Redesigning a nanobody against the DUF771 domain-containing protein of Carnobacteriaceae

The site poses a problem of mixed chemistry. Its middle is a ledge of tyrosine and proline, which rewards flat, greasy contact, but acidic side chains surround it and a few arginines sit among them. A binder therefore has to cover an oily surface while placing its charges with care, since a positive group that suits one spot may be repelled a short distance away. The target is the DUF771 domain-containing protein from Carnobacteriaceae, and the binder is a nanobody, a single antibody domain with three variable loops (CDR1 to CDR3) on a framework. Everything said here about structure and binding was computed, not observed at the bench.

Target sequence: MQTLDIQVQVPEDHVLIKRTELDELKNNDLTGKVWEMKDLSQATRRSADWLKEYILYPYRSDLEAFVKYPRGKGDRWKFGAKQMSRWLEDHLEEVM
Starting nanobody sequence: EVQLVESGGGLVQAGGSLRLSCVASGINISDHLTAWYRQPPGNERDWVATIRGGKITFADSVKGRFTVSRDNAKNTLYLQMNSLEPEDTATYYCWDQKHRIWGQGTLVTVSS

A model of the two together, with the target as the first chain:
Amino acid sequence: MQTLDIQVQVPEDHVLIKRTELDELKNNDLTGKVWEMKDLSQATRRSADWLKEYILYPYRSDLEAFVKYPRGKGDRWKFGAKQMSRWLEDHLEEVM
Amino acid sequence: EVQLVESGGGLVQAGGSLRLSCVASGINISDHLTAWYRQPPGNERDWVATIRGGKITFADSVKGRFTVSRDNAKNTLYLQMNSLEPEDTATYYCWDQKHRIWGQGTLVTVSS
Repeated sequence: MQTLDIQVQVPEDHVLIKRTELDELKNNDLTGKVWEMKDLSQATRRSADWLKEYILYPYRSDLEAFVKYPRGKGDRWKFGAKQMSRWLEDHLEEVM
Repeated sequence: EVQLVESGGGLVQAGGSLRLSCVASGINISDHLTAWYRQPPGNERDWVATIRGGKITFADSVKGRFTVSRDNAKNTLYLQMNSLEPEDTATYYCWDQKHRIWGQGTLVTVSS
């Protein structure tokens, strides 16, 4: 197999990473993403009913800045994914 | 032994007021997350209010009508309910987060 060697400068404000590493970073970045109840249940391994009774309602004062609480029938839960994930890390004892 | 005992429920006419008590024994409620819930007849249990570290939060349906207070010397949590409506008819429970225990409940019936 024949190869061509070239020299390429990387700008100071850029880095070289593998595409798989970039894809993994993008996949793991929760910034701006919205979770629904299924995502929260998966992340905590708790049922929706457990989460509502023991976490979401009792801790409403912590959570309401980034959690949309349903106001009536047909309204769905929504969670700021990054903020919720951070809260869960800080309150792991309460969730486990 | 850890126990929560609610009292003060009863029959009241719409527009009336009622004060519920939750007496704790075997725990100190001063720094724990403690909450009021209610279960309307034939329905699921709904969150009413939380007190934790002096901060109090209410469900939207009761804001402005209900207040919560705590008497640490008596180890008692109170729920003051004003401007009661028939929709407030329910069995009211207190709950302690740390021990995940419920009281037996006290029935409030609001007649129109």

Both chains are numbered sequentially, so the nanobody numbers do not follow an antibody scheme. In the starting model, the binder's Leu33 (CDR1), Thr50 and Arg52 (CDR2) and Trp95 (CDR3) covered the target's Tyr54, Pro58 and Tyr59. Arg52 also formed a salt bridge with the target's Asp62. From the framework, Arg45 paired with the target's Glu53, Tyr37 hydrogen-bonded to that residue's backbone, and Trp47 and Trp102 packed nearby. Arg100 in CDR3 hydrogen-bonded to the backbone of the target's Glu94, although it sat close to the like-charged Arg46. Each variant below was built on the best design so far.

The first variant combined Leu33→Tyr + Thr57→Ser + Trp95→Leu. Leu33 had packed on the target's Pro58 and Tyr59, and Trp95 on its Tyr54 and Pro58, while Thr57 in CDR2 only grazed Ser61. Affinity annotation (Leu33→Tyr + Thr57→Ser + Trp95→Leu): predicted decline from the starting design, which remained the best so far. The model no longer settled on one way of docking, so there were no new contacts to read. Leucine offers less surface than tryptophan and no aromatic ring, which may have weakened the hold on the ledge, but three swaps moved together.

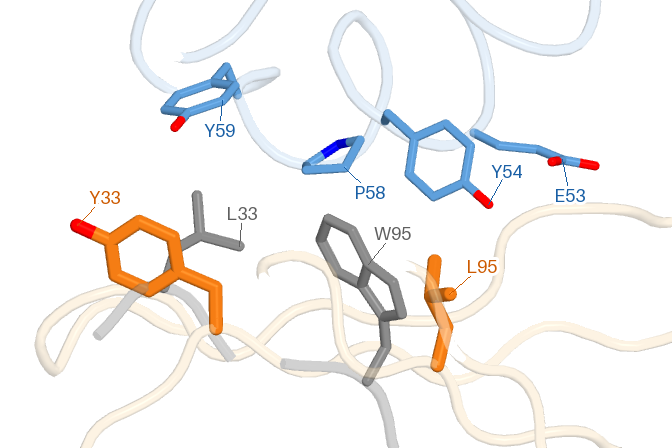
Close-up of Trp95→Leu and Leu33→Tyr with the target's Glu53, Tyr54, Pro58 and Tyr59; the old side chains are gray, the new ones orange and the target's residues blue. Dashes in these pictures mark polar contacts in a single prediction; the text follows the consensus of the predictions, so the two can differ.

The next variant stayed within CDR2: Thr50→Leu + Arg52→Gly + Ala59→Val. Thr50 had packed on the target's Pro58, Arg52 had packed on Tyr59 and paired with Asp62, and Ala59 had no steady contact. With Thr50→Leu + Arg52→Gly + Ala59→Val, the binder was predicted to bind the target less tightly, and the starting design was kept. Its placement on the target became uncertain. The likeliest reason is that glycine has no charge with which to answer Asp62.

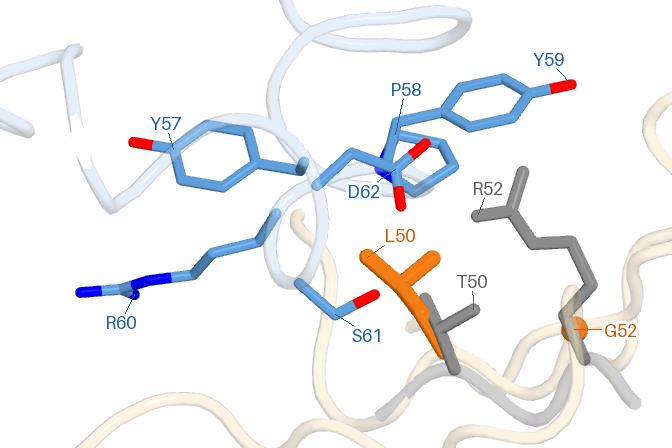
Close-up of Arg52→Gly and Thr50→Leu, laid onto the earlier design's pose, with the target's Tyr57, Pro58, Tyr59, Arg60, Ser61 and Asp62.

Two neighbors in CDR1 were then swapped for glycine, His32→Gly + Leu33→Gly. His32 had no steady contact with the target, whereas Leu33 lay against Pro58 and Tyr59. If the binder took on His32→Gly + Leu33→Gly, its engagement with the target would likely be impaired, so the starting design still stood. No reliable docked arrangement came out of the model. The loss of leucine's greasy side chain from the ledge is a plausible cause in this background.

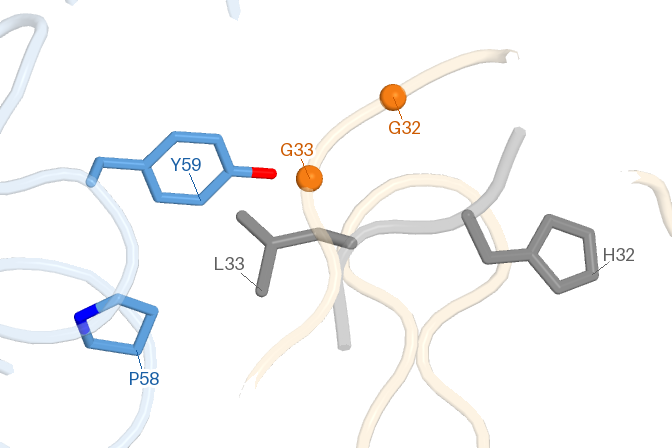
Close-up of Leu33→Gly and His32→Gly with the target's Pro58 and Tyr59.

His32→Gly was also tried with a CDR3 swap, as His32→Gly + Gln97→Ala. His32 again had nothing to lose at the interface, and Gln97 had packed on the target's Glu94. The His32→Gly + Gln97→Ala form of the binder was predicted to grip the target more tightly than the starting design, and both swaps were carried forward. Gly32 made no steady contact, and Ala97 lightly brushed the target's Tyr59 instead of covering Glu94. Trading a polar side chain for a small nonpolar one beside the ledge may have helped, though the pair cannot be separated.

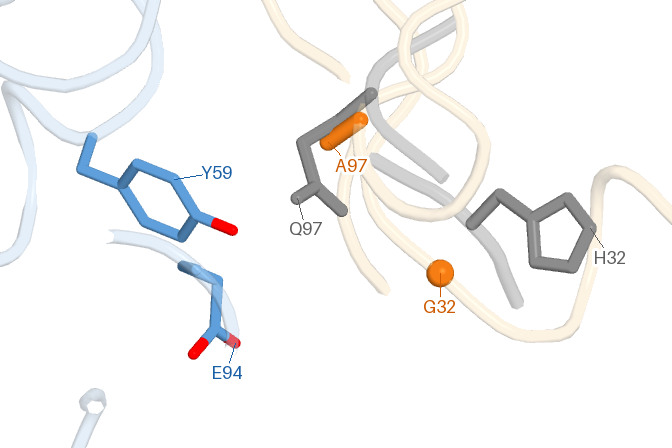
Close-up of Gln97→Ala and His32→Gly with the target's Tyr59 and Glu94.

The following variant carried Ile29→Leu + Ser30→Gly + Thr57→Ser. The two CDR1 residues, Ile29 and Ser30, had no steady contact, while Thr57 packed on the target's Ser61. Tried Ile29→Leu + Ser30→Gly + Thr57→Ser; binding to the target rose, per model, and all three swaps joined the best design so far. Ser57 touched Ser61 only lightly, and the binder's Lys55 gave up its packing there. In return, the binder's Asp60 formed a salt bridge with the target's Arg60. That opposite-charge pair may account for some of the gain, but no single swap can be credited.

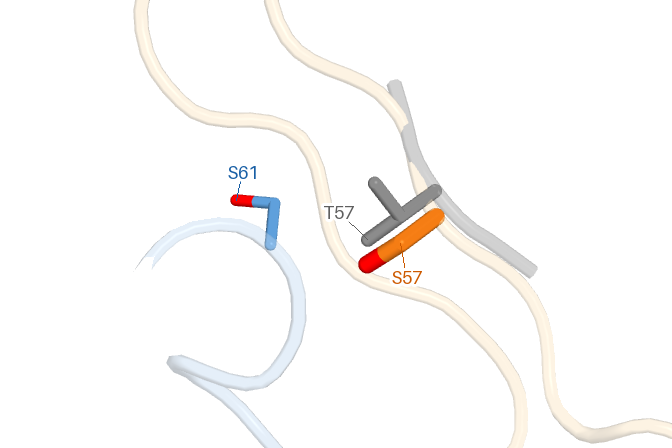
Close-up of Thr57→Ser with the target's Ser61.

Lys98→Arg + His99→Asn changed two CDR3 residues, neither of which had a steady contact with the target. It was Lys98→Arg + His99→Asn whose consequences were computed here: binding held at about the same level, and the best design so far was left unchanged. Neither Arg98 nor Asn99 found a lasting partner. Lysine and arginine share a positive charge, and with both positions clear of the target, little change would be expected.

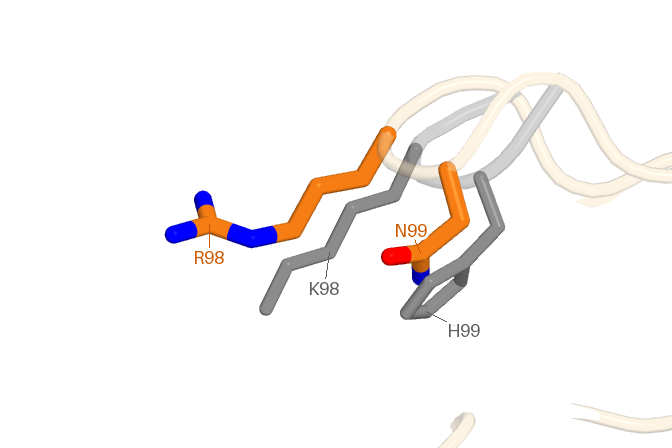
Close-up of Lys98→Arg and His99→Asn, where no target residue is close enough to be drawn.

Leu33→Phe + Ser57→Thr + Arg100→Lys touched all three loops. Leu33 packed on the target's Pro58 and Tyr59, Ser57 brushed Ser61, and Arg100 hydrogen-bonded to the backbone of Glu93 and Glu94 despite the nearby Arg46. Affinity annotation (Leu33→Phe + Ser57→Thr + Arg100→Lys): a large predicted decline from the best design so far, which was retained. The docked arrangement was no longer dependable. Lysine keeps arginine's charge but has fewer groups for hydrogen bonding, a possible reason that the other two swaps leave unproven.

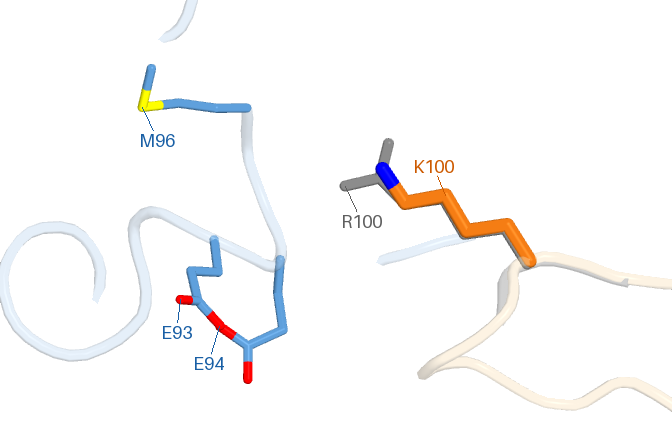
Close-up of Arg100→Lys, laid onto the earlier design's pose, with the target's Glu93, Glu94 and Met96.

Leu33→Gly + Lys98→Arg paired a contact residue with a bystander: Leu33 still packed on the target's Pro58 and Tyr59, and Lys98 touched nothing steadily. With Leu33→Gly + Lys98→Arg, the binder was predicted to bind the target much less tightly, and the best design so far did not change. The model lost its confidence in how the two proteins met. Since Lys98→Arg had looked neutral beside His99→Asn, suspicion falls on the missing leucine, at least in this background.

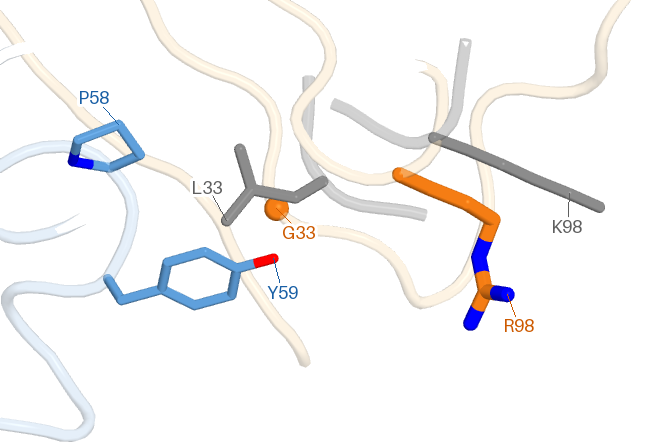
Close-up of Leu33→Gly and Lys98→Arg with the target's Pro58 and Tyr59.

Gly54→Asp + Trp95→Val + Lys98→Arg came next. Gly54 in CDR2 and Lys98 had no steady contacts, while Trp95 packed on the target's Tyr54 and Pro58. If the binder took on Gly54→Asp + Trp95→Val + Lys98→Arg, its engagement with the target would likely be enhanced, and the three swaps were carried forward. Val95 only skimmed Tyr54, but Ala97 now packed on Tyr54 and Pro58, the binder's Arg100 packed on the target's Trp50, and Arg98 formed a salt bridge with Glu94. Some contacts went, including Asp60's salt bridge with the target's Arg60. The new pairing of Arg98 with an acid is a reasonable partial explanation.

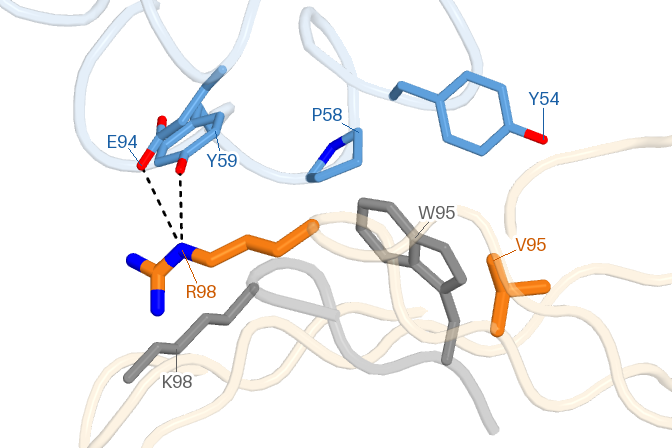
Close-up of Trp95→Val and Lys98→Arg with the target's Tyr54, Pro58, Tyr59 and Glu94.

Leu33→Gly was then tried in this new background, as Asn28→Thr + Leu33→Gly + Ile56→Thr. Leu33 packed on the target's Pro58 and Tyr59 as before, and neither Asn28 nor Ile56 had a steady contact. The Asn28→Thr + Leu33→Gly + Ile56→Thr form of the binder was predicted to grip the target more tightly, and it became the best design so far. Gly33 only grazed Pro58 and Tyr59. Elsewhere, the binder's Arg52 packed on Asp62, Lys55 on Ser61 and Ser57 on Arg60, while Lys55 lost a salt bridge with Asp62. A smaller residue at 33 may have let CDR2 sit closer, but the contacts do not prove it.

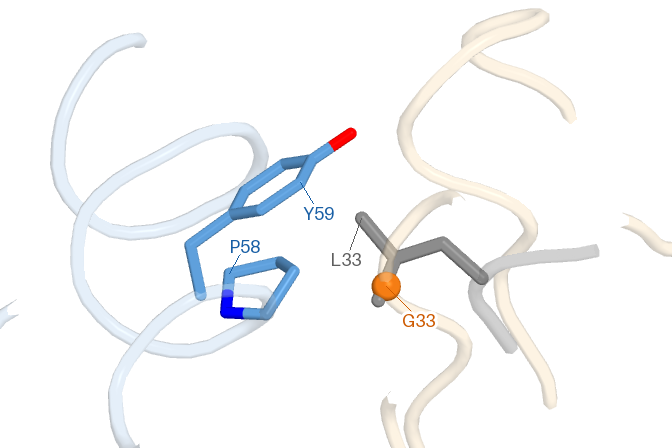
Close-up of Leu33→Gly with the target's Pro58 and Tyr59.

Gly32→His + Gly33→Leu + Arg52→Asp restored two starting residues in CDR1 and reversed a charge in CDR2. The glycines lightly touched the target's ledge, and Arg52 packed on Tyr59 and Asp62 while forming its salt bridge with Asp62. Tried Gly32→His + Gly33→Leu + Arg52→Asp; binding to the target dropped sharply, per model, and the best design so far was kept. No trustworthy arrangement remained. An aspartate facing the target's Asp62 would put two negative charges together, probably a serious fault, although the CDR1 swaps may have contributed.

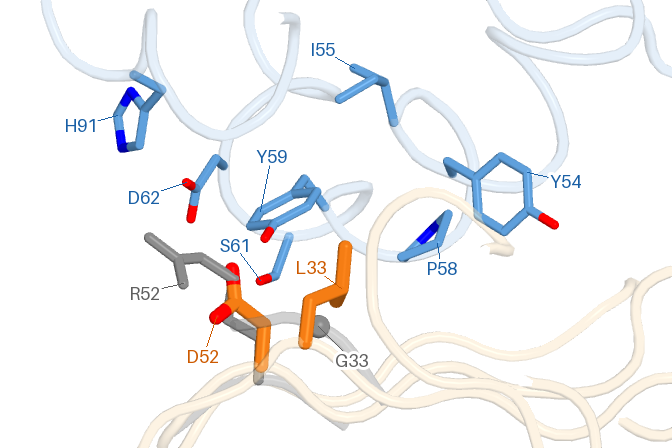
Close-up of Arg52→Asp and Gly33→Leu, laid onto the earlier design's pose, with the target's Tyr54, Ile55, Pro58, Tyr59, Ser61, Asp62 and His91.

Gly33→Met + Thr50→Leu + Phe58→Gln was the next combination. Gly33 skimmed the target's Pro58 and Tyr59, Thr50 hydrogen-bonded to the backbone of Tyr57 and packed on Tyr57 and Pro58, and Phe58 had no steady contact. It was Gly33→Met + Thr50→Leu + Phe58→Gln whose consequences were computed here: binding worsened by a wide margin, and the swaps were dropped. The docking could not be pinned down. Leucine's side chain cannot form the hydrogen bond that threonine made, which is one likely cost among three changes.

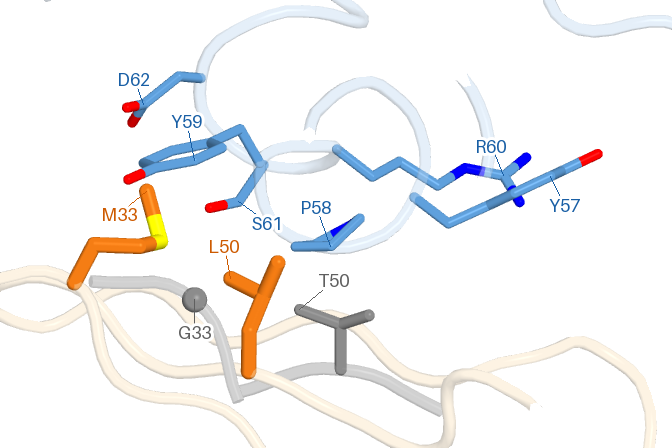
Close-up of Thr50→Leu and Gly33→Met with the target's Tyr57, Pro58, Tyr59, Arg60, Ser61 and Asp62.

Arg52→Lys + Ser57→Tyr kept a positive charge at 52 and enlarged 57. Arg52 packed on the target's Tyr59 and Asp62 and paired with Asp62, and Ser57 packed on Arg60. Affinity annotation (Arg52→Lys + Ser57→Tyr): a large predicted decline from the best design so far, which stayed in place. Here the docking was clear. Tyr57 gained contacts with the target's Arg60, Ser61 and Glu64, but Lys52 kept only its packing on Tyr59, and the binder's Arg45 lost its salt bridge with Glu53. Two lost charge pairs probably outweighed the added tyrosine contacts.

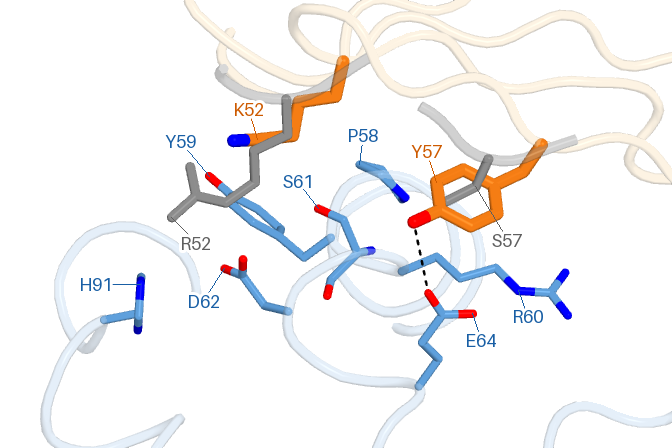
Close-up of Arg52→Lys and Ser57→Tyr with the target's Pro58, Tyr59, Arg60, Ser61, Asp62, Glu64 and His91.

Ala97→Ile + Arg100→Tyr altered the core of CDR3. Ala97 packed on the target's Tyr54 and Pro58, and Arg100 packed on Trp50 and Tyr54 while hydrogen-bonding to the backbone of Glu94. With Ala97→Ile + Arg100→Tyr, the binder was predicted to bind the target far less tightly, and neither swap was kept. The modelled interface lost its definition. Isoleucine is bulkier than alanine and tyrosine lacks arginine's charge; either could have hurt, and this variant cannot tell them apart.

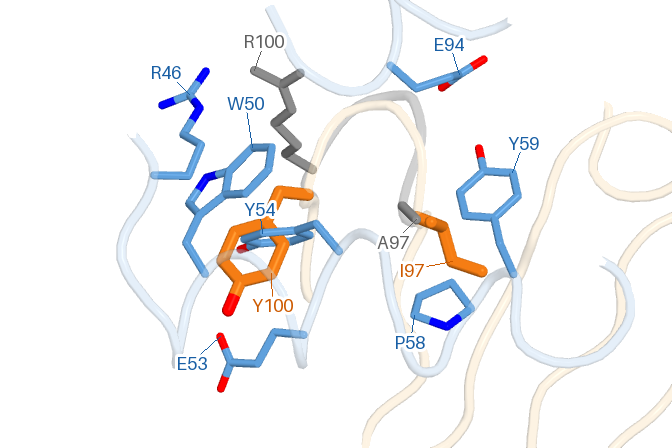
Close-up of Arg100→Tyr and Ala97→Ile, laid onto the earlier design's pose, with the target's Arg46, Trp50, Glu53, Tyr54, Pro58, Tyr59 and Glu94.

Thr34→Leu + Phe58→Gly changed two residues that had no steady contact with the target. If the binder took on Thr34→Leu + Phe58→Gly, its engagement with the target would likely be enhanced, and both swaps entered the best design so far. Leu34 and Gly58 still made no steady contact, but the backbone of the binder's Gly33 now hydrogen-bonded to the target's Tyr59. Any benefit from the two swaps was presumably indirect, and the contacts do not show how it arose.

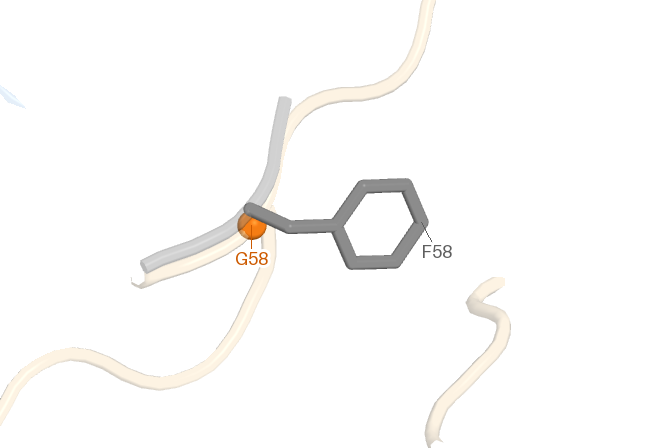
Close-up of Phe58→Gly, where no target residue is close enough to be drawn.

Gly33→Ser + Arg100→Lys made two modest changes in size. Gly33 held the target's Tyr59 through its backbone, and Arg100 packed on Trp50 and Tyr54 and hydrogen-bonded to the backbone of Glu94 and Met96. The Gly33→Ser + Arg100→Lys form of the binder was predicted to grip the target much less tightly, so the best design so far stood. Ser33 packed on Pro58 and Tyr59 and hydrogen-bonded to the backbone of Pro58, but Lys100 lost the link to Met96. Ala97 left Tyr54, and Arg98 moved from Glu94 to Glu93. Lysine's smaller hydrogen-bonding capacity may explain part of the drop, though hardly its full size.

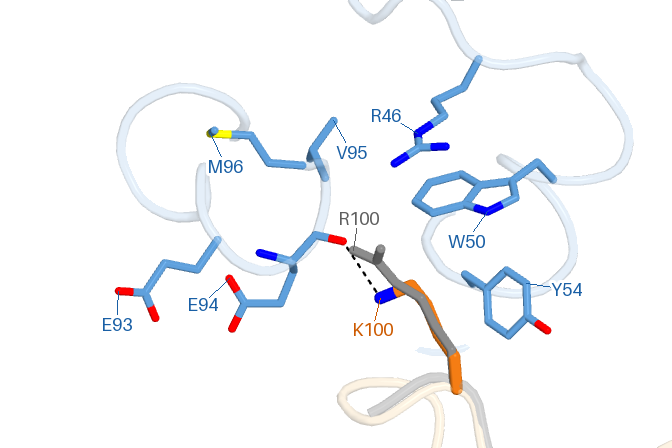
Close-up of Arg100→Lys with the target's Arg46, Trp50, Tyr54, Glu93, Glu94, Val95 and Met96.

Gly32→Met + Arg98→Tyr + Arg100→His removed two arginines from CDR3. Gly32 brushed the target's Tyr59, Arg98 packed on and paired with Glu94, and Arg100 made the contacts just described. Tried Gly32→Met + Arg98→Tyr + Arg100→His; binding to the target dropped, per model, and the best design so far was unchanged. Met32 still only brushed Tyr59. Tyr98 packed on Glu93 and Glu94 and hydrogen-bonded to Glu93, while His100 kept its hold on Glu94 but not on Met96. The lost salt bridge at 98 is a likely contributor, since tyrosine carries no positive charge.

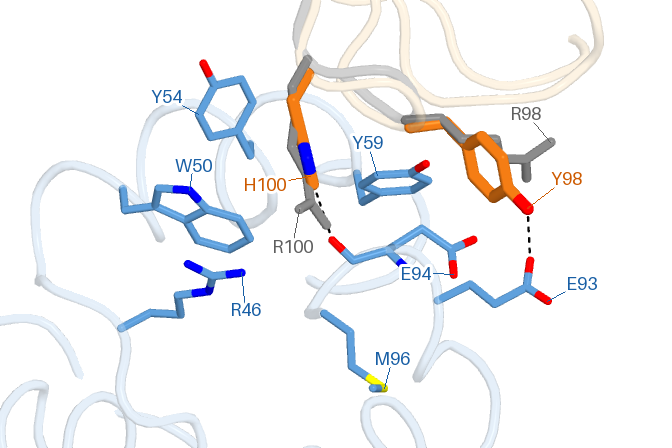
Close-up of Arg100→His and Arg98→Tyr with the target's Arg46, Trp50, Tyr54, Tyr59, Glu93, Glu94 and Met96.

Gly33→Ala + Arg52→Tyr + Gly58→Tyr added bulk at two glycines and removed a charge. Gly33 had its backbone hydrogen bond to the target's Tyr59, Arg52 packed on Tyr59 and paired with Asp62, and Gly58 touched nothing steadily. It was Gly33→Ala + Arg52→Tyr + Gly58→Tyr whose consequences were computed here: binding worsened greatly, and the swaps were not adopted. No firm docking emerged. Tyrosine could still offer a ring to the ledge but not a positive charge to Asp62, which probably mattered.

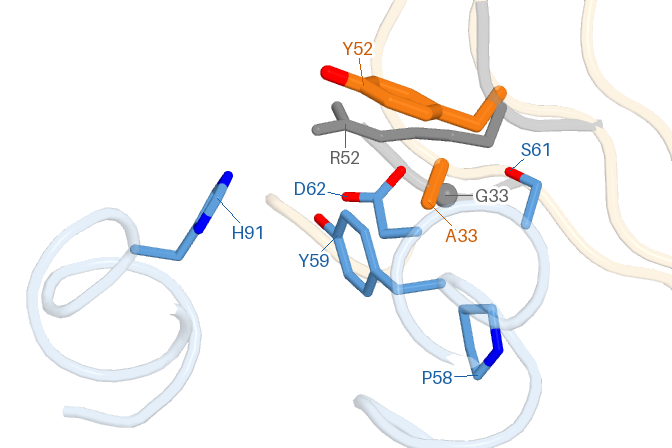
Close-up of Arg52→Tyr and Gly33→Ala, laid onto the earlier design's pose, with the target's Pro58, Tyr59, Ser61, Asp62 and His91.

The best design overall was therefore the one that had taken on Thr34→Leu + Phe58→Gly, on top of the swaps carried forward before it. It was predicted to bind far better than the starting nanobody.

Final nanobody sequence: EVQLVESGGGLVQAGGSLRLSCVASGITLGDGGLAWYRQPPGNERDWVATIRGDKTSGADSVKGRFTVSRDNAKNTLYLQMNSLEPEDTATYYCVDARHRIWGQGTLVTVSS

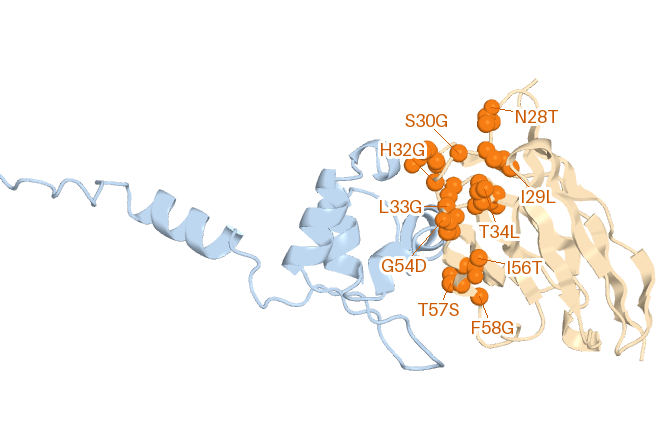
The whole final complex, with the target in pale blue, the binder in pale orange and the side chains that differ from the start shown as orange spheres.

Taken together, the predictions favor a binder that answers this target's acids with well-placed arginines and meets its tyrosine and proline ledge with small residues. At binder position 52, arginine both packed on Tyr59 and paired with Asp62; glycine, aspartate, lysine and tyrosine all accompanied losses. At 100, arginine reached Trp50, Tyr54 and the backbone at the chain's end, and lysine, tyrosine and histidine all fared worse, even though Arg46 lies close by. At 98, arginine was neutral until it paired with Glu94, after which replacing it with tyrosine coincided with a decline. None of these swaps was tested alone, so the lessons rest on repetition rather than proof.

Threonine at 50 appears worth keeping for its hydrogen bond to the backbone of Tyr57, as both variants with leucine there lost ground. Alanine at 97 suited Tyr54 and Pro58, while isoleucine came with a large loss. Position 33 depended on context: glycine failed twice in earlier backgrounds and then succeeded, after which leucine, methionine, serine and alanine all appeared in losing variants. Serine at 57 was acceptable, and the larger tyrosine made more contacts without a better prediction. The framework residues Tyr37, Arg45, Trp47 and Trp102 held Glu53 and its surroundings throughout the final model but were never varied, so their importance is inferred only from contacts. The things to avoid are negative charge facing Asp62, loss of the arginines near the acids, and added bulk where glycine or alanine already fits.